# Substitutions in a minibinder against a bacterial ABM domain-containing protein

Target sequence: MIVRTWRCQALADRADAYHAYLTGTVFRSLDDIDGHRGAYLLRRDLDGESAGQVEFQAITFWDSVEAIKQYAGEEIGVAVVKPEAKAMLSDFDRFVHHYTLIHDTVRDGGGSFHPPL

Starting binder: PSAREKRILREMQRPEDPFADFLYNLNKITARNRAAGDAESAAAVSRAHDILFAPFQAFSGIVNAYEERLRRQ

Predicted starting complex, target first:
Amino acid sequence: MIVRTWRCQALADRADAYHAYLTGTVFRSLDDIDGHRGAYLLRRDLDGESAGQVEFQAITFWDSVEAIKQYAGEEIGVAVVKPEAKAMLSDFDRFVHHYTLIHDTVRDGGGSFHPPL
Amino acid sequence: PSAREKRILREMQRPEDPFADFLYNLNKITARNRAAGDAESAAAVSRAHDILFAPFQAFSGIVNAYEERLRRQ
């Protein structure tokens, strides 16, 4: 299992539009890819110099690099940022990281929470 | 990023990318003006983004439809 992570930011008053765009277009298109296993979208309100902005973290799960390439193309380390997505954002990471999933207590036992051993 | 990664980013431009870059920069300017407490400037720049977003979407839709046709041929 490979975990692909990507971070972006939007103005708070555009955050709901971006959430709807990402889930209604991008995440929906991922459901059609063999080897895509799911996604999380995380959100937090920023403060300080970034007050009035929202950070998103997209976390996607994949069986293989080959499955990721169907979405991201050959250069999987480069973020796929469509022009419409970019137009809604105020910042985003141009590069993405991939992790091997080496431990999972959330999905173990069919999605029920399990206490530590 | 690496020199290879920078080259890849430059070469992946699409016809609508400059328009999207402009709208993206308007969002950054809006954020900076809000953080500086200049609500009037932030509102003006944010309004400019909103006015331009609809024609941007129409243009992006035309490009996507054309690419879809080429893939089916």

Every structure and outcome here comes from computation, and none has been measured.

## The first part of helix 1

Trial 1. What does L9A do in the binder's first helix?

Prediction: It ranks about level with the starting design, which remains the incumbent. The leucine only grazes target V78, R94 and F95, and the alanine settles against F95. A large hydrophobic side chain seems unnecessary here.

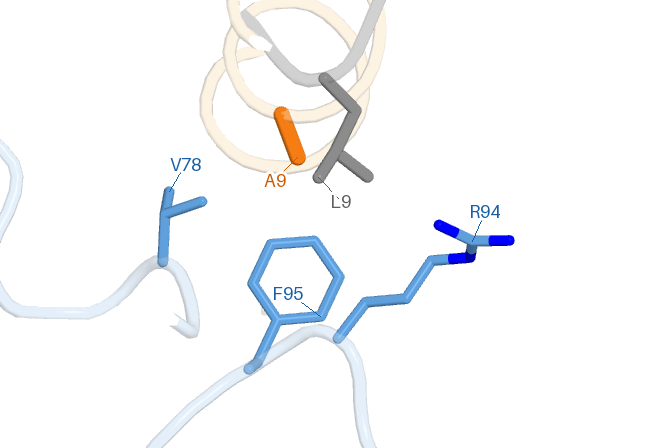
L9A near target V78, R94 and F95, with the old side chain gray, the new one orange and target residues blue. Only one of the repeated predictions is pictured each time, with dashes for its possible hydrogen bonds; the discussion ignores those that don't recur across predictions.

Trial 2. How does the binder respond to R14Y, further along this helix?

Prediction: Computed binding holds steady. The arginine brushes target P83, and the tyrosine brushes target A79. Neither engages the surface firmly, which may be why trading a charge for a ring matters so little.

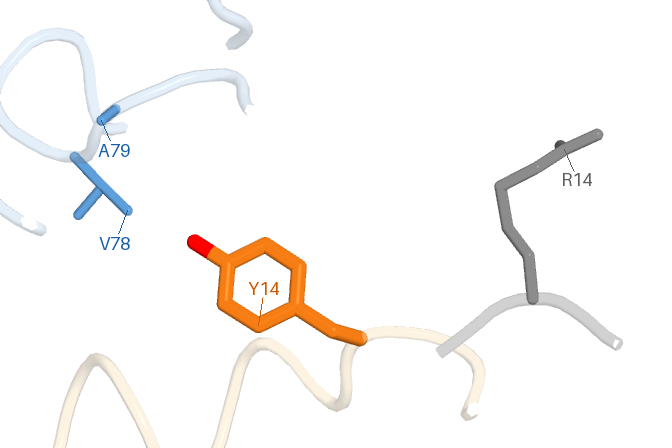
R14Y with target V78 and A79, the old binder superimposed on the new pose.

Trial 3. What follows from placing an acid in helix 1 with I8E?

Prediction: The ranking is essentially unchanged. The isoleucine rests against target E75, while the glutamate finds no lasting partner. The original contact appears dispensable.

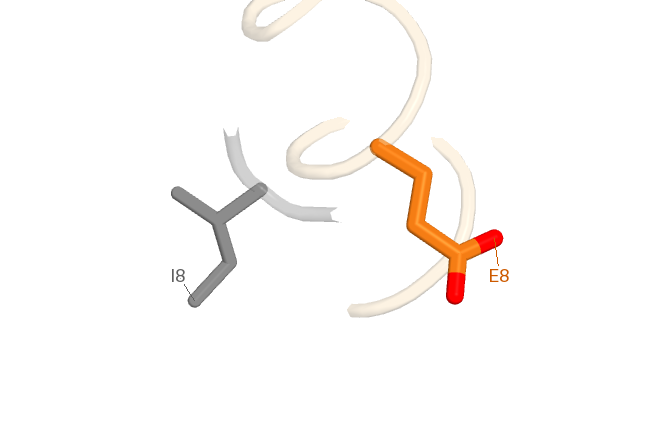
I8E, with the old binder overlaid on the new pose and no target residue near enough to draw.

## Along the face of helix 1

Trial 4. Does removing a hydroxyl group with Y24F make a difference?

Prediction: Predicted binding stays about the same. Phenylalanine lies across target K86, L89, S90, D91 and F92 just as tyrosine does, suggesting that the ring makes this contact and the hydroxyl adds little.

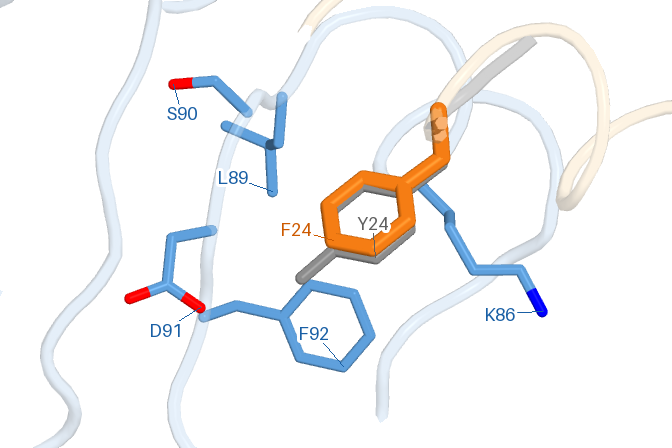
Y24F against target K86, L89, S90, D91 and F92.

Trial 5. What happens when E5Q and R34H remove charges from opposite ends of helix 1?

Prediction: The pair is computed to be neutral. Binder position 5 lets go of target F95. Position 34 loses its salt bridge to target D13, and the histidine only skims target L11. Elsewhere, binder S60 and N64 take over from Q57 at target E84, so either the losses are minor or the rearrangement offsets them.

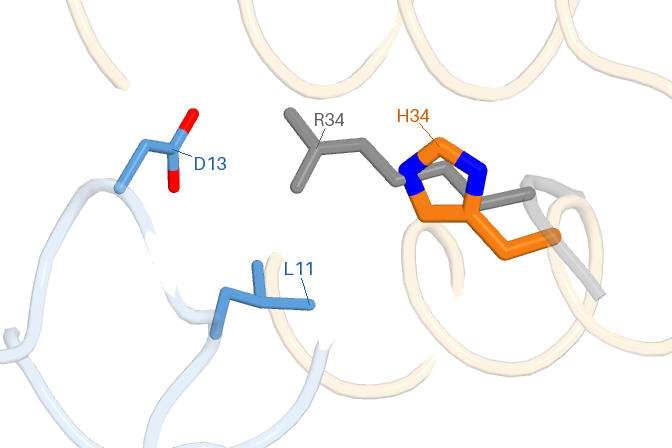
R34H beside target L11 and D13.

Trial 6. And if E5Q is paired with D17N?

Prediction: This variant ranks alongside the incumbent. Binder Q5 again has no stable contact. The aspartate at 17 only grazes target P83 and K86, whereas the uncharged asparagine rests on P83. Binder E16 leaves that proline, so one contact may simply replace another.

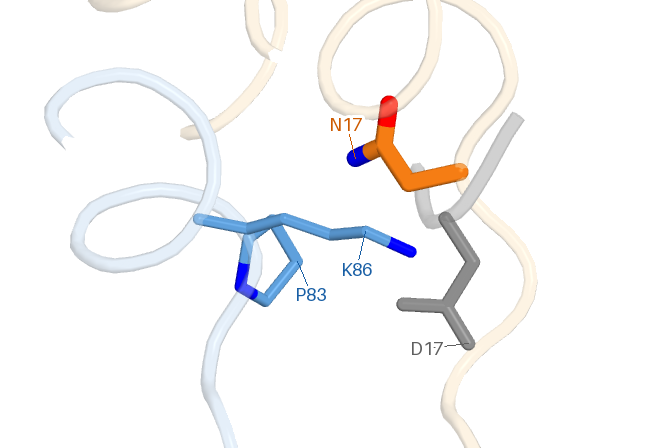
D17N near target P83 and K86.

Trial 7. How do two smaller residues, L9G and Y24V, fare together?

Prediction: Predicted binding is weaker, and the binder shifts on the target. Glycine loses the leucine's faint contacts. Valine still reaches target K86 but gives up L89, S90, D91 and F92. The missing ring is a plausible cause, since phenylalanine was tolerated, but glycine can also loosen a helix, and the two effects cannot be separated.

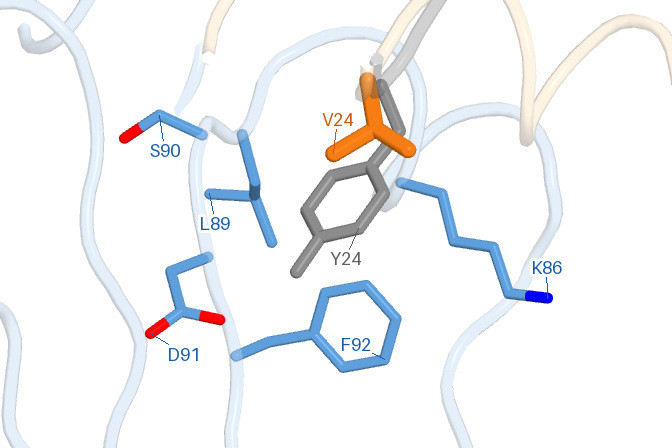
Y24V with target K86, L89, S90, D91 and F92.

Trial 8. What does A35G do toward the end of helix 1?

Prediction: Computed binding hardly moves. Alanine and glycine both make only glancing contact with E49, in a target loop, so the methyl group apparently contributes little.

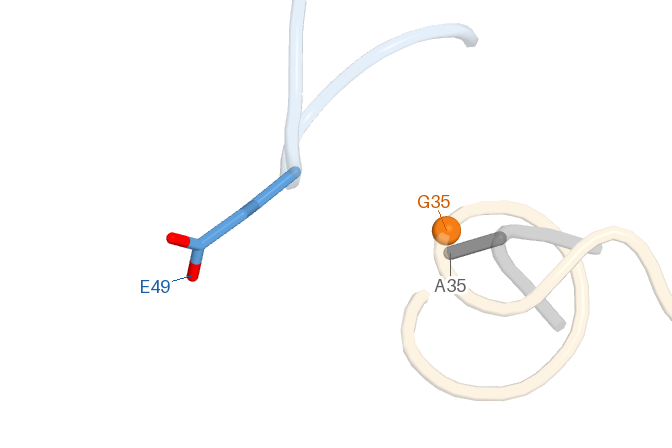
A35G near target E49.

Trial 9. What comes of swapping an acid for its amide with E16Q?

Prediction: This substitution is expected to help, and the variant becomes the incumbent. Both side chains rest on target P83. Binder S60 now meets target E84, and N64 replaces Q57 as its hydrogen-bond partner, but that also happened in trial 5 without benefit. The contacts therefore do not explain the gain. One possibility is that glutamine keeps the fit while removing a negative charge near the acidic E84.

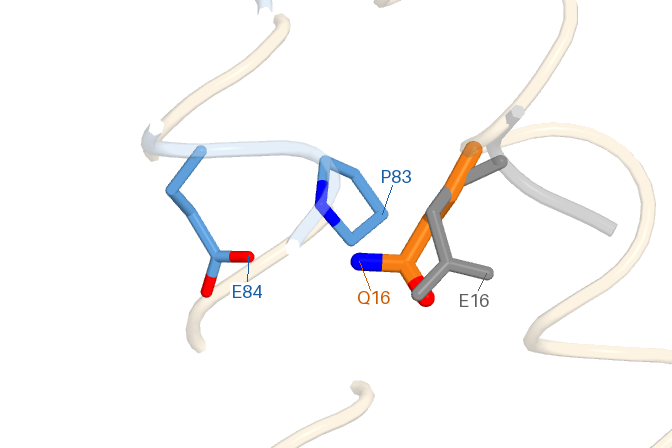
E16Q beside target P83 and E84.

## Where both helices meet the target

Trial 10. What is the effect of A20E in helix 1 combined with F56M in helix 2?

Prediction: Computed binding goes down sharply, and the pose changes. In the incumbent, binder A20 touches target P83 and K86, while binder F56 covers target P83, E84 and A87. The glutamate now lies against P83 and A87, and the methionine has no steady contact. Binder Q16, S60 and N64 also lose their hold. A long, charged side chain may crowd a space suited to alanine, or flexible methionine may fail to replace a flat ring. Neither substitution is tested alone.

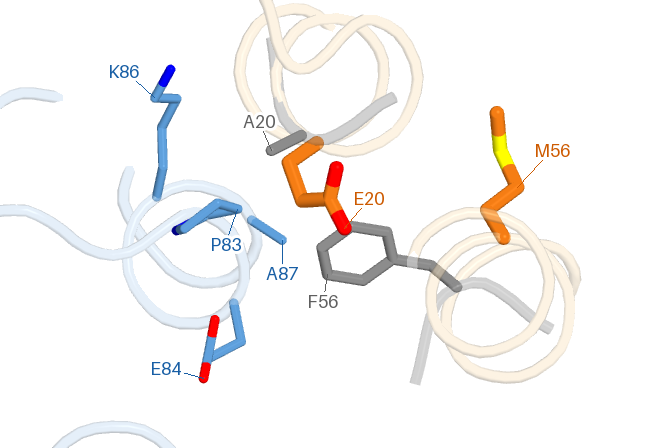
A20E and F56M around target P83, E84, K86 and A87.

Trial 11. How does the incumbent take a positive charge from A35K?

Prediction: The ranking stays about where it is, and the lysine is not kept. It reaches target E49, which alanine scarcely touches, and forms a salt bridge. Meanwhile, the incumbent's bridge from binder K28 to target D91 disappears. The two changes may cancel, or such exposed ion pairs may be worth little.

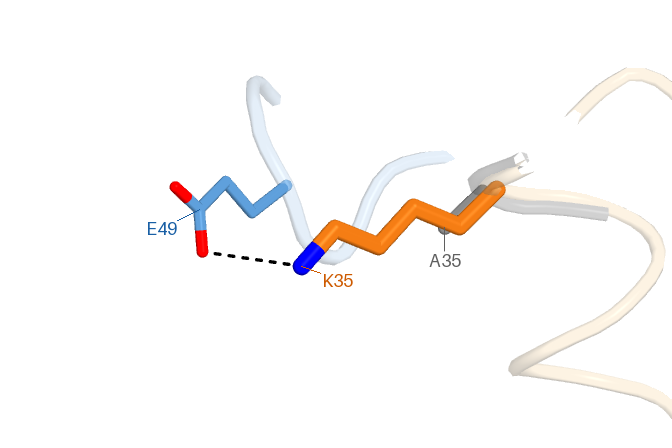
A35K with target E49.

Trial 12. What happens with the neighboring substitutions N27E and K28L?

Prediction: The variant ranks far lower, and no reliable bound arrangement emerges. In the incumbent, binder N27 nestles against target L11, L89 and S90, and hydrogen-bonds to target R14 and the backbone of A87 and L89. Binder K28 leans on target S90 and pairs with D91. Glutamate is longer than asparagine and cannot donate side-chain hydrogen bonds, while leucine cannot form a salt bridge. Disruption of the N27 network is a reasonable suspect, although the substitutions are not separated and the new contacts are unknown.

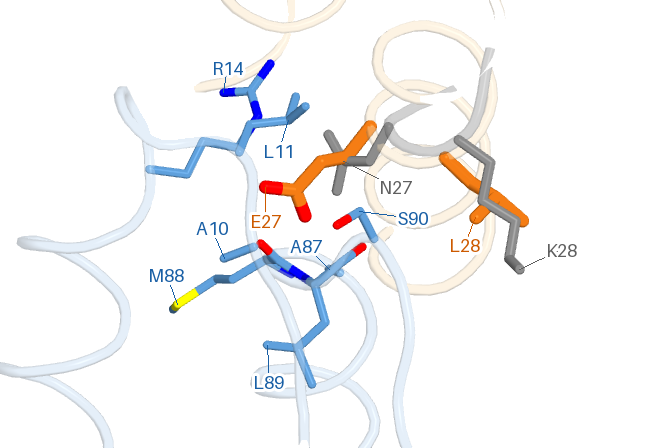
N27E and K28L superimposed on the earlier pose, near target A10, L11, R14 and A87 through S90.

Trial 13. What about two amides, K28N in helix 1 and H49Q in helix 2?

Prediction: Together they are computed to be unfavorable. Binder N28 stays against target S90 and gains a hydrogen bond to its backbone, but the bridge to D91 is gone. Binder Q49 preserves the histidine's hydrogen bonds to target R14 and the A87 backbone, yet loses its close packing with R14. Either loss could matter, so keeping hydrogen bonds is apparently not enough.

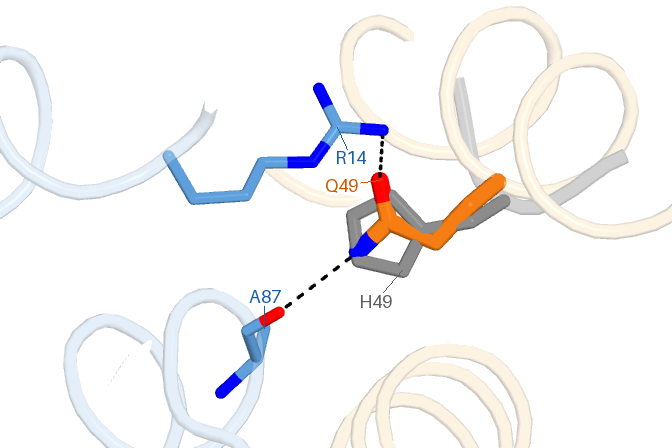
H49Q with target R14 and A87.

## The flanks of helix 1

Trial 14. Does an aromatic ring introduced by N33F change anything?

Prediction: Predicted binding is much the same. Neither asparagine nor phenylalanine makes lasting contact with the target, so the added hydrophobic surface seems to have nothing to bury against.

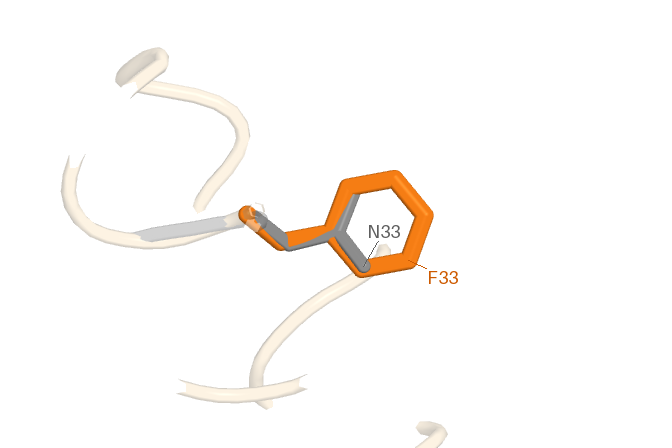
N33F, with no target residue close enough to show.

Trial 15. What results from two lysines, P18K and A35K?

Prediction: The variant ranks higher and becomes the incumbent, carrying both substitutions along with E16Q. Binder K35 again bridges to target E49, and the bridge from binder K28 to target D91 again disappears. Position 18 has no steady target contact before or after, but binder D17 gains a salt bridge to target K86, and binder S60 now hydrogen-bonds to target E84. Since A35K alone was neutral, the gain appears to need P18K, by itself or in combination. Replacing proline restores a backbone hydrogen-bond donor and may let the helix sit better.

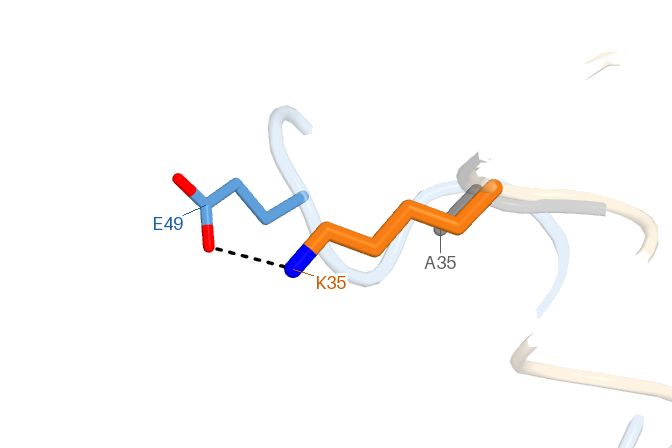
A35K next to target E49.

Trial 16. How does the new incumbent respond to D17E and D21L?

Prediction: Computed binding shows no clear change. Both binder aspartates form salt bridges with target K86, and both bridges vanish. The glutamate only skims target P83, and the leucine only skims K86. These ion pairs seem dispensable, which argues against the D17 bridge as the source of the previous gain.

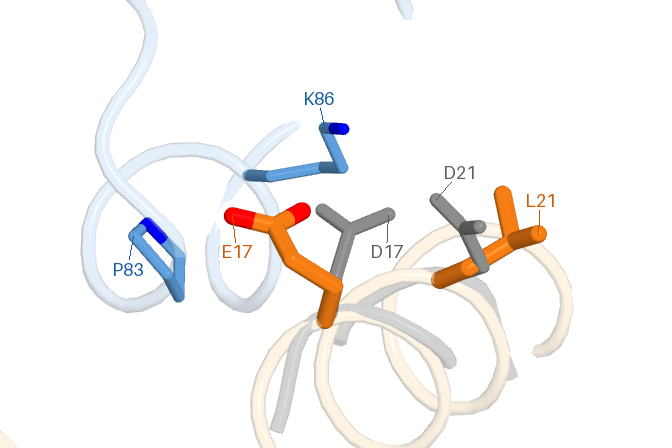
D17E and D21L near target P83 and K86.

Trial 17. What does an added hydroxyl do in A31S?

Prediction: It is expected neither to help nor to hurt. Alanine lightly touches target L11 and Q53, while serine hydrogen-bonds to Q53. A surface hydrogen bond often just replaces one with water, which could explain the tie.

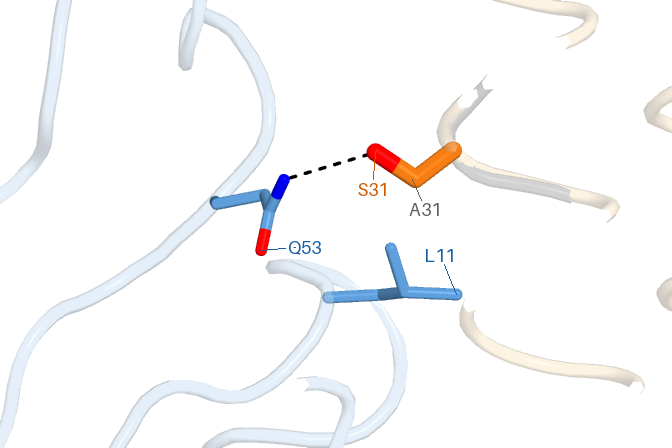
A31S with target L11 and Q53.

Trial 18. Does the kind of positive side chain matter in K35R?

Prediction: The two designs rank about equally. Arginine still lies against target E49 but lacks the lysine's salt bridge. With alanine and glycine also tolerated earlier, binder position 35 looks permissive.

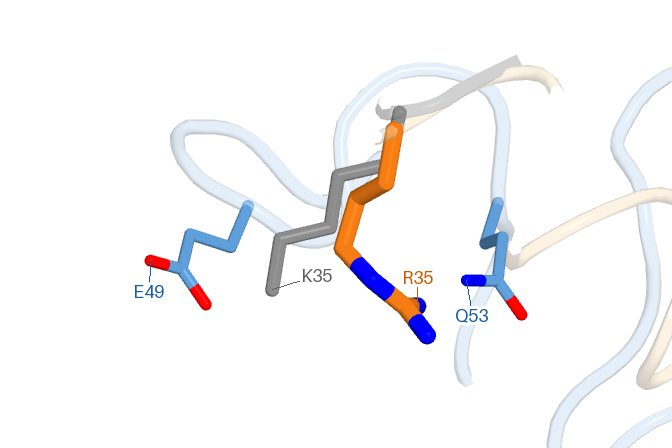
K35R near target E49 and Q53.

Trial 19. What is the effect of Q16Y?

Prediction: The substitution is expected to hurt, so the incumbent stands. Tyrosine rests on target P83 as glutamine does. Binder D17 loses its bridge to target K86, but trial 16 lost that without penalty, so the contacts offer no clear explanation. Removing charge cannot be all that matters at position 16, and a bulky ring may fit less well than a flexible amide.

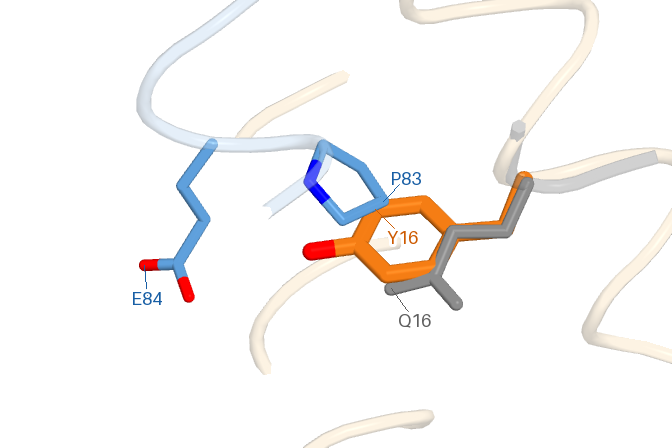
Q16Y beside target P83 and E84.

## The whole interface

The best design is the one from trial 15, with E16Q, P18K and A35K. It ranks far above the starting design, and its interface is predicted with confidence.

Final binder: PSAREKRILREMQRPQDKFADFLYNLNKITARNRKAGDAESAAAVSRAHDILFAPFQAFSGIVNAYEERLRRQ

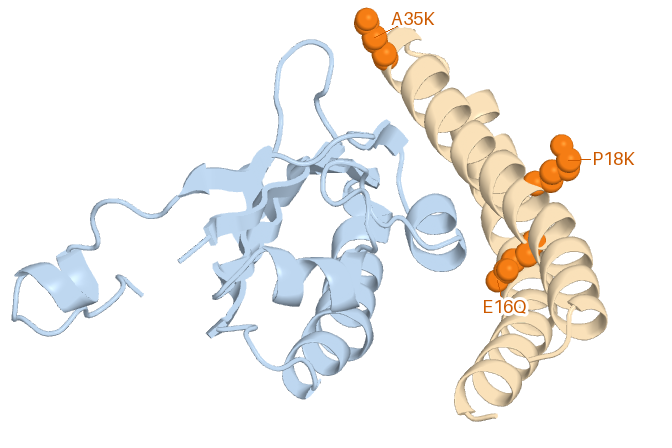
The final complex, with the target pale blue, the binder pale orange and the side chains changed by E16Q, P18K and A35K as orange spheres.

The predictions favor a binder that covers the target from P83 to F92 and surrounds target R14. On the binder, they support an aromatic ring at 24, either tyrosine or phenylalanine, a small residue at 20 and phenylalanine at 56. They also support keeping N27 and H49, which hydrogen-bond to target R14 and the target backbone, with lysine at 28. Evidence for these positions comes largely from paired substitutions, so their individual importance is uncertain. Binder L23 and F53 on target A87, and binder S46 and D50 at target R14, persist in the models but are untested.

Around this center, the predictions prefer glutamine at binder position 16 to glutamate or tyrosine, and lysine over proline at 18, at least alongside K35. Peripheral salt bridges and hydrogen bonds come and go with little computed effect. The changes to avoid are those accompanying a shifted or lost pose: shrinking the ring at 24 with glycine at 9, enlarging 20 while removing the ring at 56, and replacing N27 and K28 with an acid and a hydrophobic residue.